Editing a minibinder against a Micromonosporaceae DNA-binding protein

The target is a DNA-binding protein from Micromonosporaceae, or possibly one domain of it, and the binder has 82 residues. All structures and binding outcomes here are computed, not measured.

Target sequence: MGETPPVSWRLDDLAATGDLAKEHGVHNSTIVSWSTRYADFPAPLRILSTGPVYSKEQVKRWHDGRTWLPGRPRKPRSVQP

Starting design: SNLKRLLKIFFEILEEVAKEPQPADEEINQIVDGVEMLASKGALKSEKDKARIVSGLREIARKASPSKRRDLESAIRLVRNA

Folding the sequences together gives this model.
Amino acid sequence: MGETPPVSWRLDDLAATGDLAKEHGVHNSTIVSWSTRYADFPAPLRILSTGPVYSKEQVKRWHDGRTWLPGRPRKPRSVQP
Amino acid sequence: SNLKRLLKIFFEILEEVAKEPQPADEEINQIVDGVEMLASKGALKSEKDKARIVSGLREIARKASPSKRRDLESAIRLVRNA
């Protein structure tokens, strides 16, 4: 009786952590860090046995709407030894 | 590619939902919408992929309400005809 409706999703909006990492140019562990560090990071739309699945649009809106101070994005410095 | 990514995520969701004892009607709607999207994008060409999708849809249909079962059976026909 008290079940909430399932979260609405569109297949083409779904992304696993690896998909988000690729889209945002970061490592998977960075996505996990965002999800644990920032209270306003979007909640997963669904948690599968293989891991959480997110909305690409929600994460993009969250990411682009943030002010990245003082860790404002810089070119990856670990790309070259 | 984008289609391979969509298929991978879709299979995972489909098979998790198929394991639920009583999938919610809204969840079934989203599965059916996902099938329609995959078909419209030309992603359903592999007979192996089609068989995997039909199997999941049938399992969900076995547990679904009569109206959702009709929707799932229509989706199965769409997959087979893709």
């Amino acid at each position: 009786m008290g079940e909430t409706p399932p979260v609405s999703w569109r297949l083409d909006d779904l992304a696993a952590t690896g998909d988000l990492a690729k889209e945002h140019g970061v490592h998977n562990s960075t996505i996990v860090s965002w999800s644990t560090r920032y209270a306003d990071f979007p909640a997963p739309l669904r948690i599968l046995s293989t891991g959480p699945v997110y909305s690409k649009e929600q994460v993009k809106r969250w990411h682009d709407g943030r002010t990245w101070l003082p860790g404002r994005p810089r070119k990856p410095r670990s790309v070259q030894p | 590619s984008n289609l391979k990514r969509l298929l991978k995520i879709f299979f995972e969701i489909l098979e998790e939902v198929a394991k639920e004892p009583q999938p919610a009607d809204e969840e079934i709607n989203q599965i059916v919408d996902g099938v329609e999207m995959l078909a419209s994008k030309g992603a359903l060409k592999s007979e192996k992929d089609k068989a995997r999708i039909v199997s999941g849809l049938r399992e969900i249909a076995r547990k679904a309400s009569p109206s959702k079962r009709r929707d799932l059976e229509s989706a199965i026909r769409l997959v087979r005809n893709a």

The binder sits with its first two helices against the target. Its Leu6, Phe10, Met37 and Leu38 gather around target Leu11, while its Ile13, Gln30 and Ile31 meet target Trp9. Binder Glu20 and Glu27 form salt bridges with target Arg46, and binder Glu12 and Glu16 hydrogen-bond to target Thr50 and Ser49, respectively. Each mutant is made from, and compared with, the best design so far, called the parent sequence.

Mutant 1. E20K/E27R reverses the charges of binder Glu20, in a loop, and Glu27, in helix 2, both paired with target Arg46. Against the target, this form is predicted to perform far worse than the parent sequence, and it is dropped. No reliable bound arrangement emerges. Positive side chains probably repel the arginine that the glutamates attracted, though the edits cannot be weighed separately.

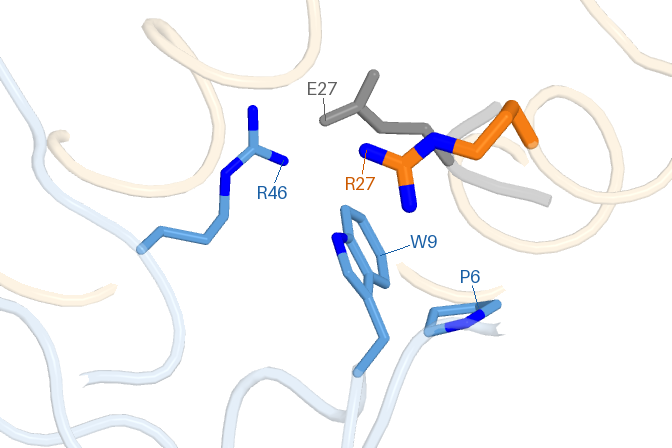
E27R near target Pro6, Trp9 and Arg46, with the old side chain gray, the new one orange and target residues blue. The close-ups each come from a single predicted structure, whose polar contacts are dashed; the text counts only contacts that most of the models share.

Mutant 2. R5E/G34V replaces Arg5 in helix 1, which rests against target Asp19, and Gly34 in helix 2, which grazes target Leu11. The mutant is expected to fall short of the parent sequence in binding and is set aside. Glu5 pairs with target Lys22 but brings negative charge close to Asp19. Val34 contacts target Trp9 and Leu11, while binder Ile31 loses Trp9. Either repulsion or crowding could be responsible.

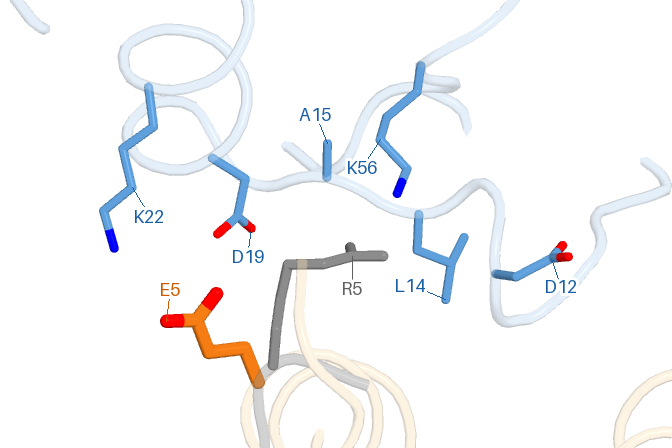
R5E amid target Asp12, Leu14, Ala15, Asp19, Lys22 and Lys56.

Mutant 3. E26I changes a helix 2 glutamate lying against target Pro6. Predicted binding persists essentially unchanged, so the parent sequence stays. Isoleucine keeps the proline contact, although binder Ile31 slips off target Trp9. This position apparently does not need a charge.

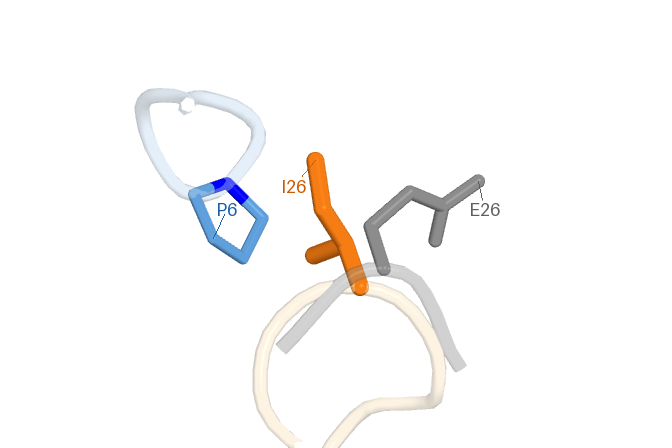
E26I beside target Pro6.

Mutant 4. V17A/Q30M shortens Val17 in helix 1, which only brushes target Arg46, and replaces Gln30 in helix 2, which touches target Ser8 and Trp9 and hydrogen-bonds to Trp9 and the Val7 backbone. This form performs better in the model and becomes the parent sequence. Ala17 has no stable target contact, and Met30 retains the packing without the hydrogen bonds. A flexible, nonpolar chain may suit the tryptophan, but either edit could supply the gain.

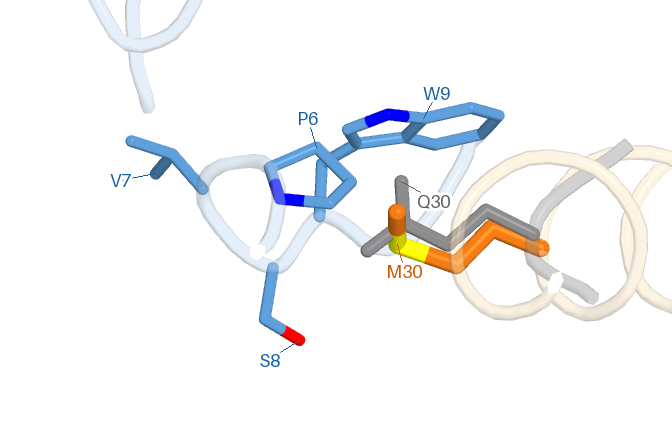
Q30M alongside target Pro6, Val7, Ser8 and Trp9.

Mutant 5. R5T/M30F alters Met30, lying on target Ser8 and Trp9, and Arg5, which now hydrogen-bonds to the target's Leu14 backbone, touches Asp19 and sits near the like-charged Lys56. The mutant is expected to fall far short of the parent sequence and is discarded. Thr5 hardly reaches Asp19, while Phe30 spreads across target Trp9, Arg10, Leu11 and Leu14. Lost reach at position 5 or a rigid ring at 30 may outweigh that broader contact.

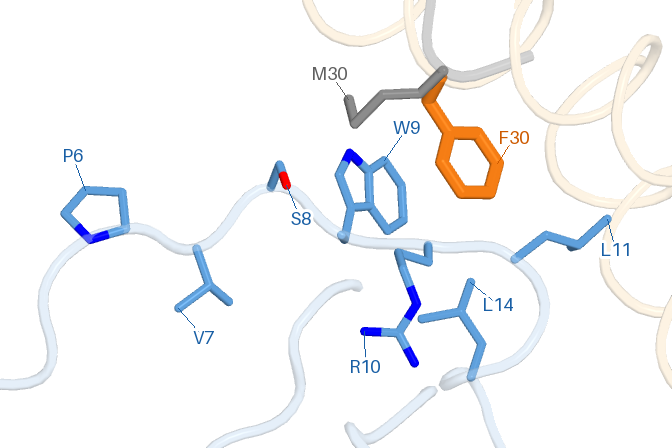
M30F with target Pro6 through Leu11, and Leu14.

Mutant 6. F10L removes a helix 1 aromatic ring that contacts target Leu11. Binding probably stays about the same, and the edit is not kept. Leu10 still meets Leu11, as binder Ile9 and Met30 now do, while contacts with target Ser8 and Trp9 thin out. A nonpolar side chain seems sufficient here, with or without a ring.

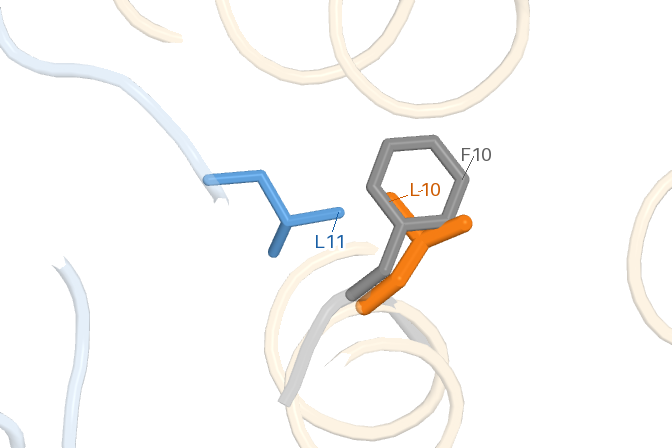
F10L next to target Leu11.

Mutant 7. R5I/E27T replaces Arg5, which reaches target Leu14 and Asp19, and Glu27, the partner of target Arg46. The computed performance is far worse than that of the parent sequence, which stands. The model finds no convincing placement. Isoleucine cannot donate arginine's hydrogen bond and threonine cannot form a salt bridge, so both are plausible causes.

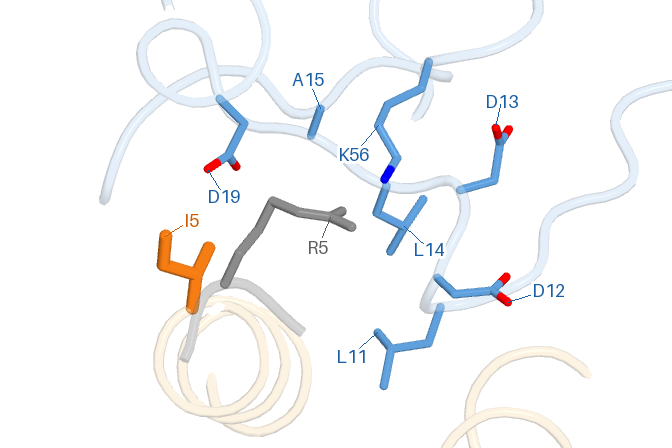
R5I with target Leu11 through Ala15, Asp19 and Lys56.

Mutant 8. R5Q alone neutralizes the arginine that contacts target Asp19 and the Leu14 backbone. The mutant is expected to roughly equal the parent sequence in binding and is not adopted. Gln5 touches and hydrogen-bonds to Asp19, and binder Glu12 switches its hydrogen bond from target Thr50 to Ser49. Positive charge therefore seems dispensable if a long hydrogen-bond donor remains.

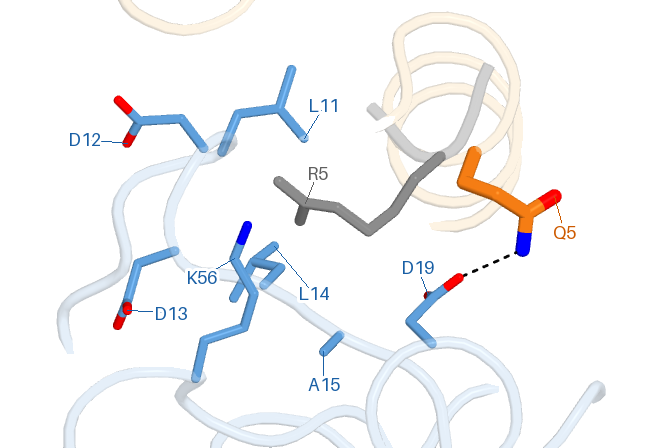
R5Q with target Leu11 through Ala15, Asp19 and Lys56.

Mutant 9. L38M swaps a helix 2 leucine that sits against target Leu11. Binding probably deteriorates, so leucine stays. Met38 still touches Leu11, but binder Leu6 loses its contact with target Asp12. Leucine's branched shape may fit this cluster more snugly than a flexible chain.

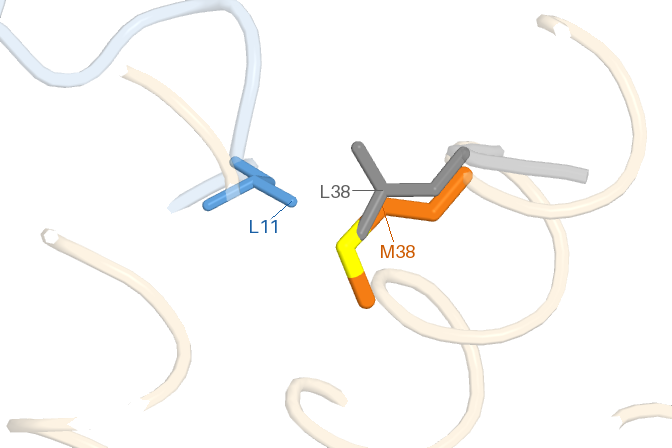
L38M beside target Leu11.

Mutant 10. R5E/E12F changes Arg5, beside target Leu14 and Asp19, and Glu12 in helix 1, which touches and hydrogen-bonds to target Thr50. This form is predicted to perform far worse and is dropped. No dependable complex is obtained. Glu5 may again repel Asp19, and phenylalanine cannot keep the hydrogen bond to Thr50, but neither effect is isolated.

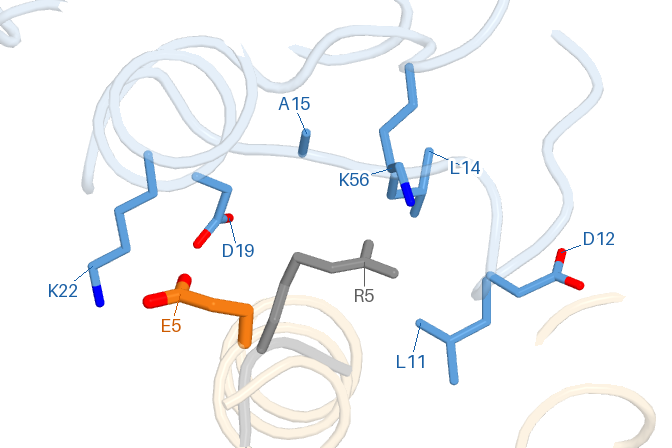
R5E, laid onto the earlier design's pose, near target Leu14, Asp19, Lys22 and Lys56.

Mutant 11. E26L/M30Y edits Glu26, on target Pro6, and Met30, on target Ser8 and Trp9. Expected binding falls far short of the parent sequence, which is retained. Leu26 scarcely meets Pro6, while Tyr30 lies along target Val7, Ser8 and Trp9. Since isoleucine was tolerated at 26 and the Phe30 mutant also fared badly, suspicion falls on the aromatic ring, without proof.

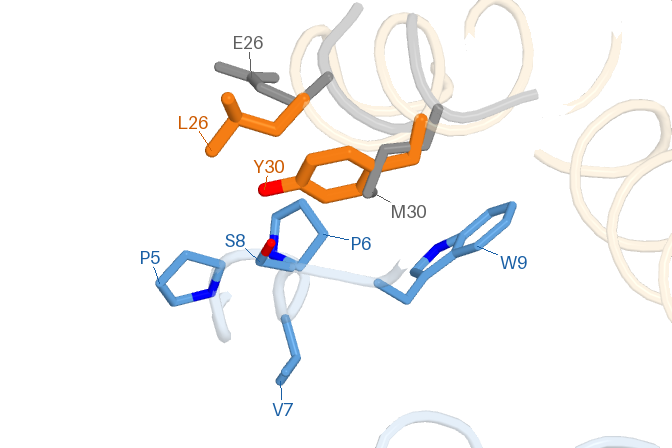
M30Y and E26L along target Pro5 through Trp9.

Mutant 12. G34S adds a small side chain where glycine only skims target Leu11. Binding probably improves, and this mutant becomes the parent sequence. Ser34 rests against Leu11, and binder Ile9 gains contact with it too. Serine may fill a small gap and steady the helix. The bulkier valine in mutant 2 came with R5E, so the size limit is uncertain.

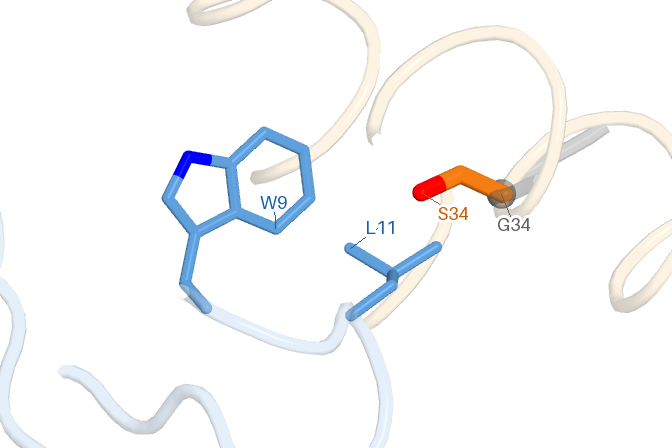
G34S near target Trp9 and Leu11.

Mutant 13. R5H/Q22P replaces Arg5, now salt-bridged to target Asp19 as well as bonded to the Leu14 backbone, and Gln22, a loop residue with no lasting target contact. The modelled performance is worse, and neither edit is kept. His5 touches and hydrogen-bonds to Asp19, much as the tolerated glutamine did, and Pro22 makes no steady contact. The salt bridge may be missed or proline may strain the loop, but the contacts do not settle it.

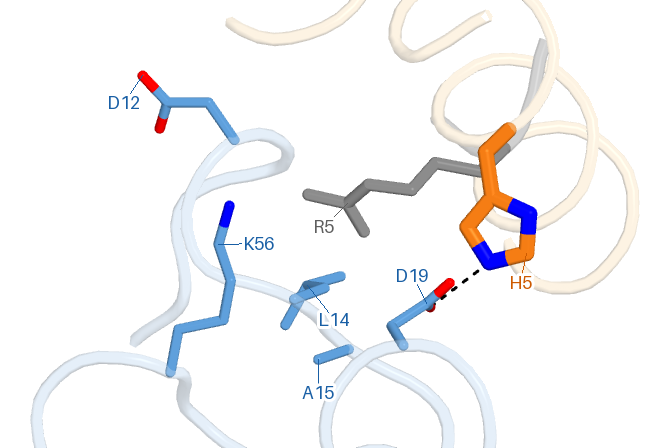
R5H among target Asp12, Leu14, Ala15, Asp19 and Lys56.

Mutant 14. E16R/L38F changes Leu38, on target Leu11, and Glu16 in helix 1, which now pairs with target Arg46, touches Leu48 and hydrogen-bonds to the Ser49 backbone. The mutant is expected to fall far short of the parent sequence and is discarded. Its position on the target cannot be modelled reliably. Arg16 probably repels Arg46, and phenylalanine may fit poorly where even methionine was unfavorable.

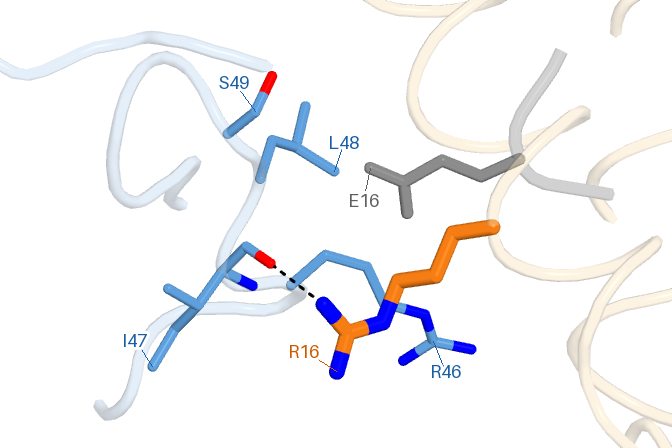
E16R facing target Arg46, Ile47, Leu48 and Ser49.

Mutant 15. L6I/E27Q alters Leu6 in helix 1, which contacts target Leu11 and Asp12, and Glu27, paired with target Arg46. Predicted binding deteriorates sharply, so the parent sequence stays. Ile6 keeps only Leu11, Gln27 hardly touches Arg46, and binder Ile9 and Glu26 lose target Leu11 and Pro6, respectively. Every mutant lacking Glu27 has fared badly, suggesting its charge matters, although each carried a second edit.

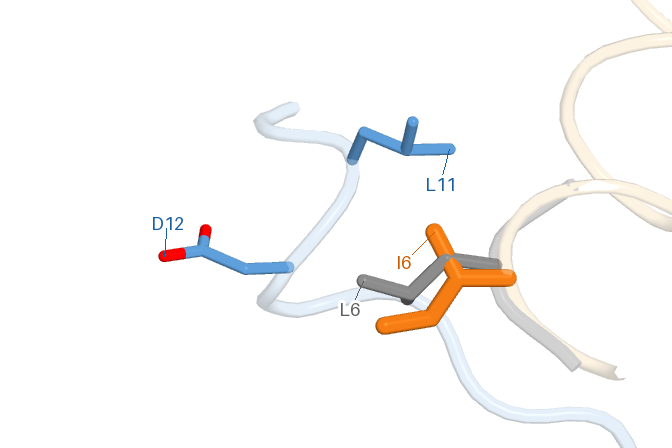
L6I beside target Leu11 and Asp12.

Mutant 16. L6M/D71A replaces Leu6, on target Leu11 and Asp12, and Asp71 in helix 4, which has no regular target contact. This form is predicted to perform better, and both edits are kept. Met6 holds both contacts, while Ala71 makes no steady ones. Binder Ile9 trades target Leu11 for Ala15, Arg5 loses its salt bridge, and Ile31 leaves target Trp9. These shifts do not explain the gain, which could reflect methionine's fit or alanine's preference for helices.

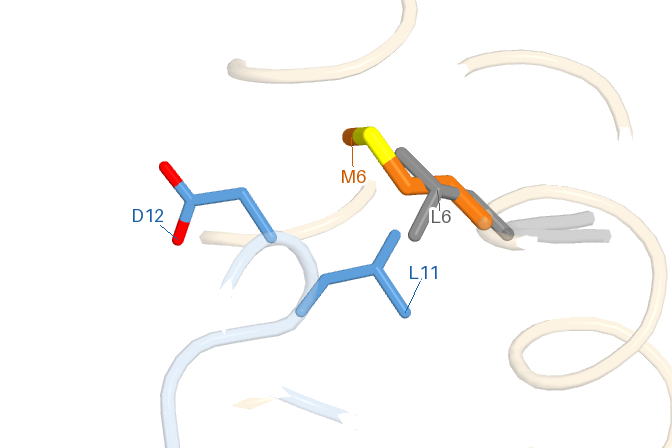
L6M beside target Leu11 and Asp12.

The best design overall carries L6M/V17A/Q30M/G34S/D71A. It has a confidently modelled interface and is predicted to bind far better than the starting design.

Final design: SNLKRMLKIFFEILEEAAKEPQPADEEINMIVDSVEMLASKGALKSEKDKARIVSGLREIARKASPSKRRALESAIRLVRNA

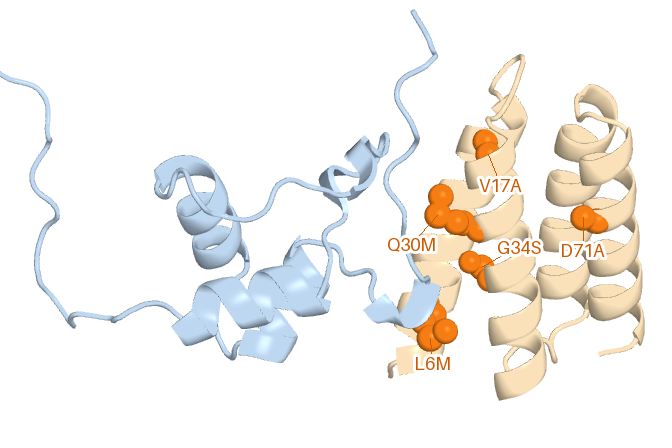
The final complex, with the target pale blue, the binder pale orange and side chains that differ from the start as orange spheres.

The predictions favor a close, largely nonpolar fit around target Leu11 and Trp9. Around Leu11, that means methionine or leucine at binder position 6, phenylalanine or leucine at 10, a small serine at 34 and leucine rather than methionine at 38. Trp9 is covered by binder Ile13 and Met30, and binder Ile9 lies on target Leu14 and Ala15.

Around that patch, the predictions favor glutamates at binder positions 16 and 27 for target Arg46 and at 12 for target Thr50, with arginine or glutamine at 5 facing target Asp19. Position 26 accepts either glutamate or isoleucine. The features to avoid, all inferred from paired edits, are positive charge facing Arg46, loss of Glu27, an acidic or short side chain at 5 and an aromatic ring at 30.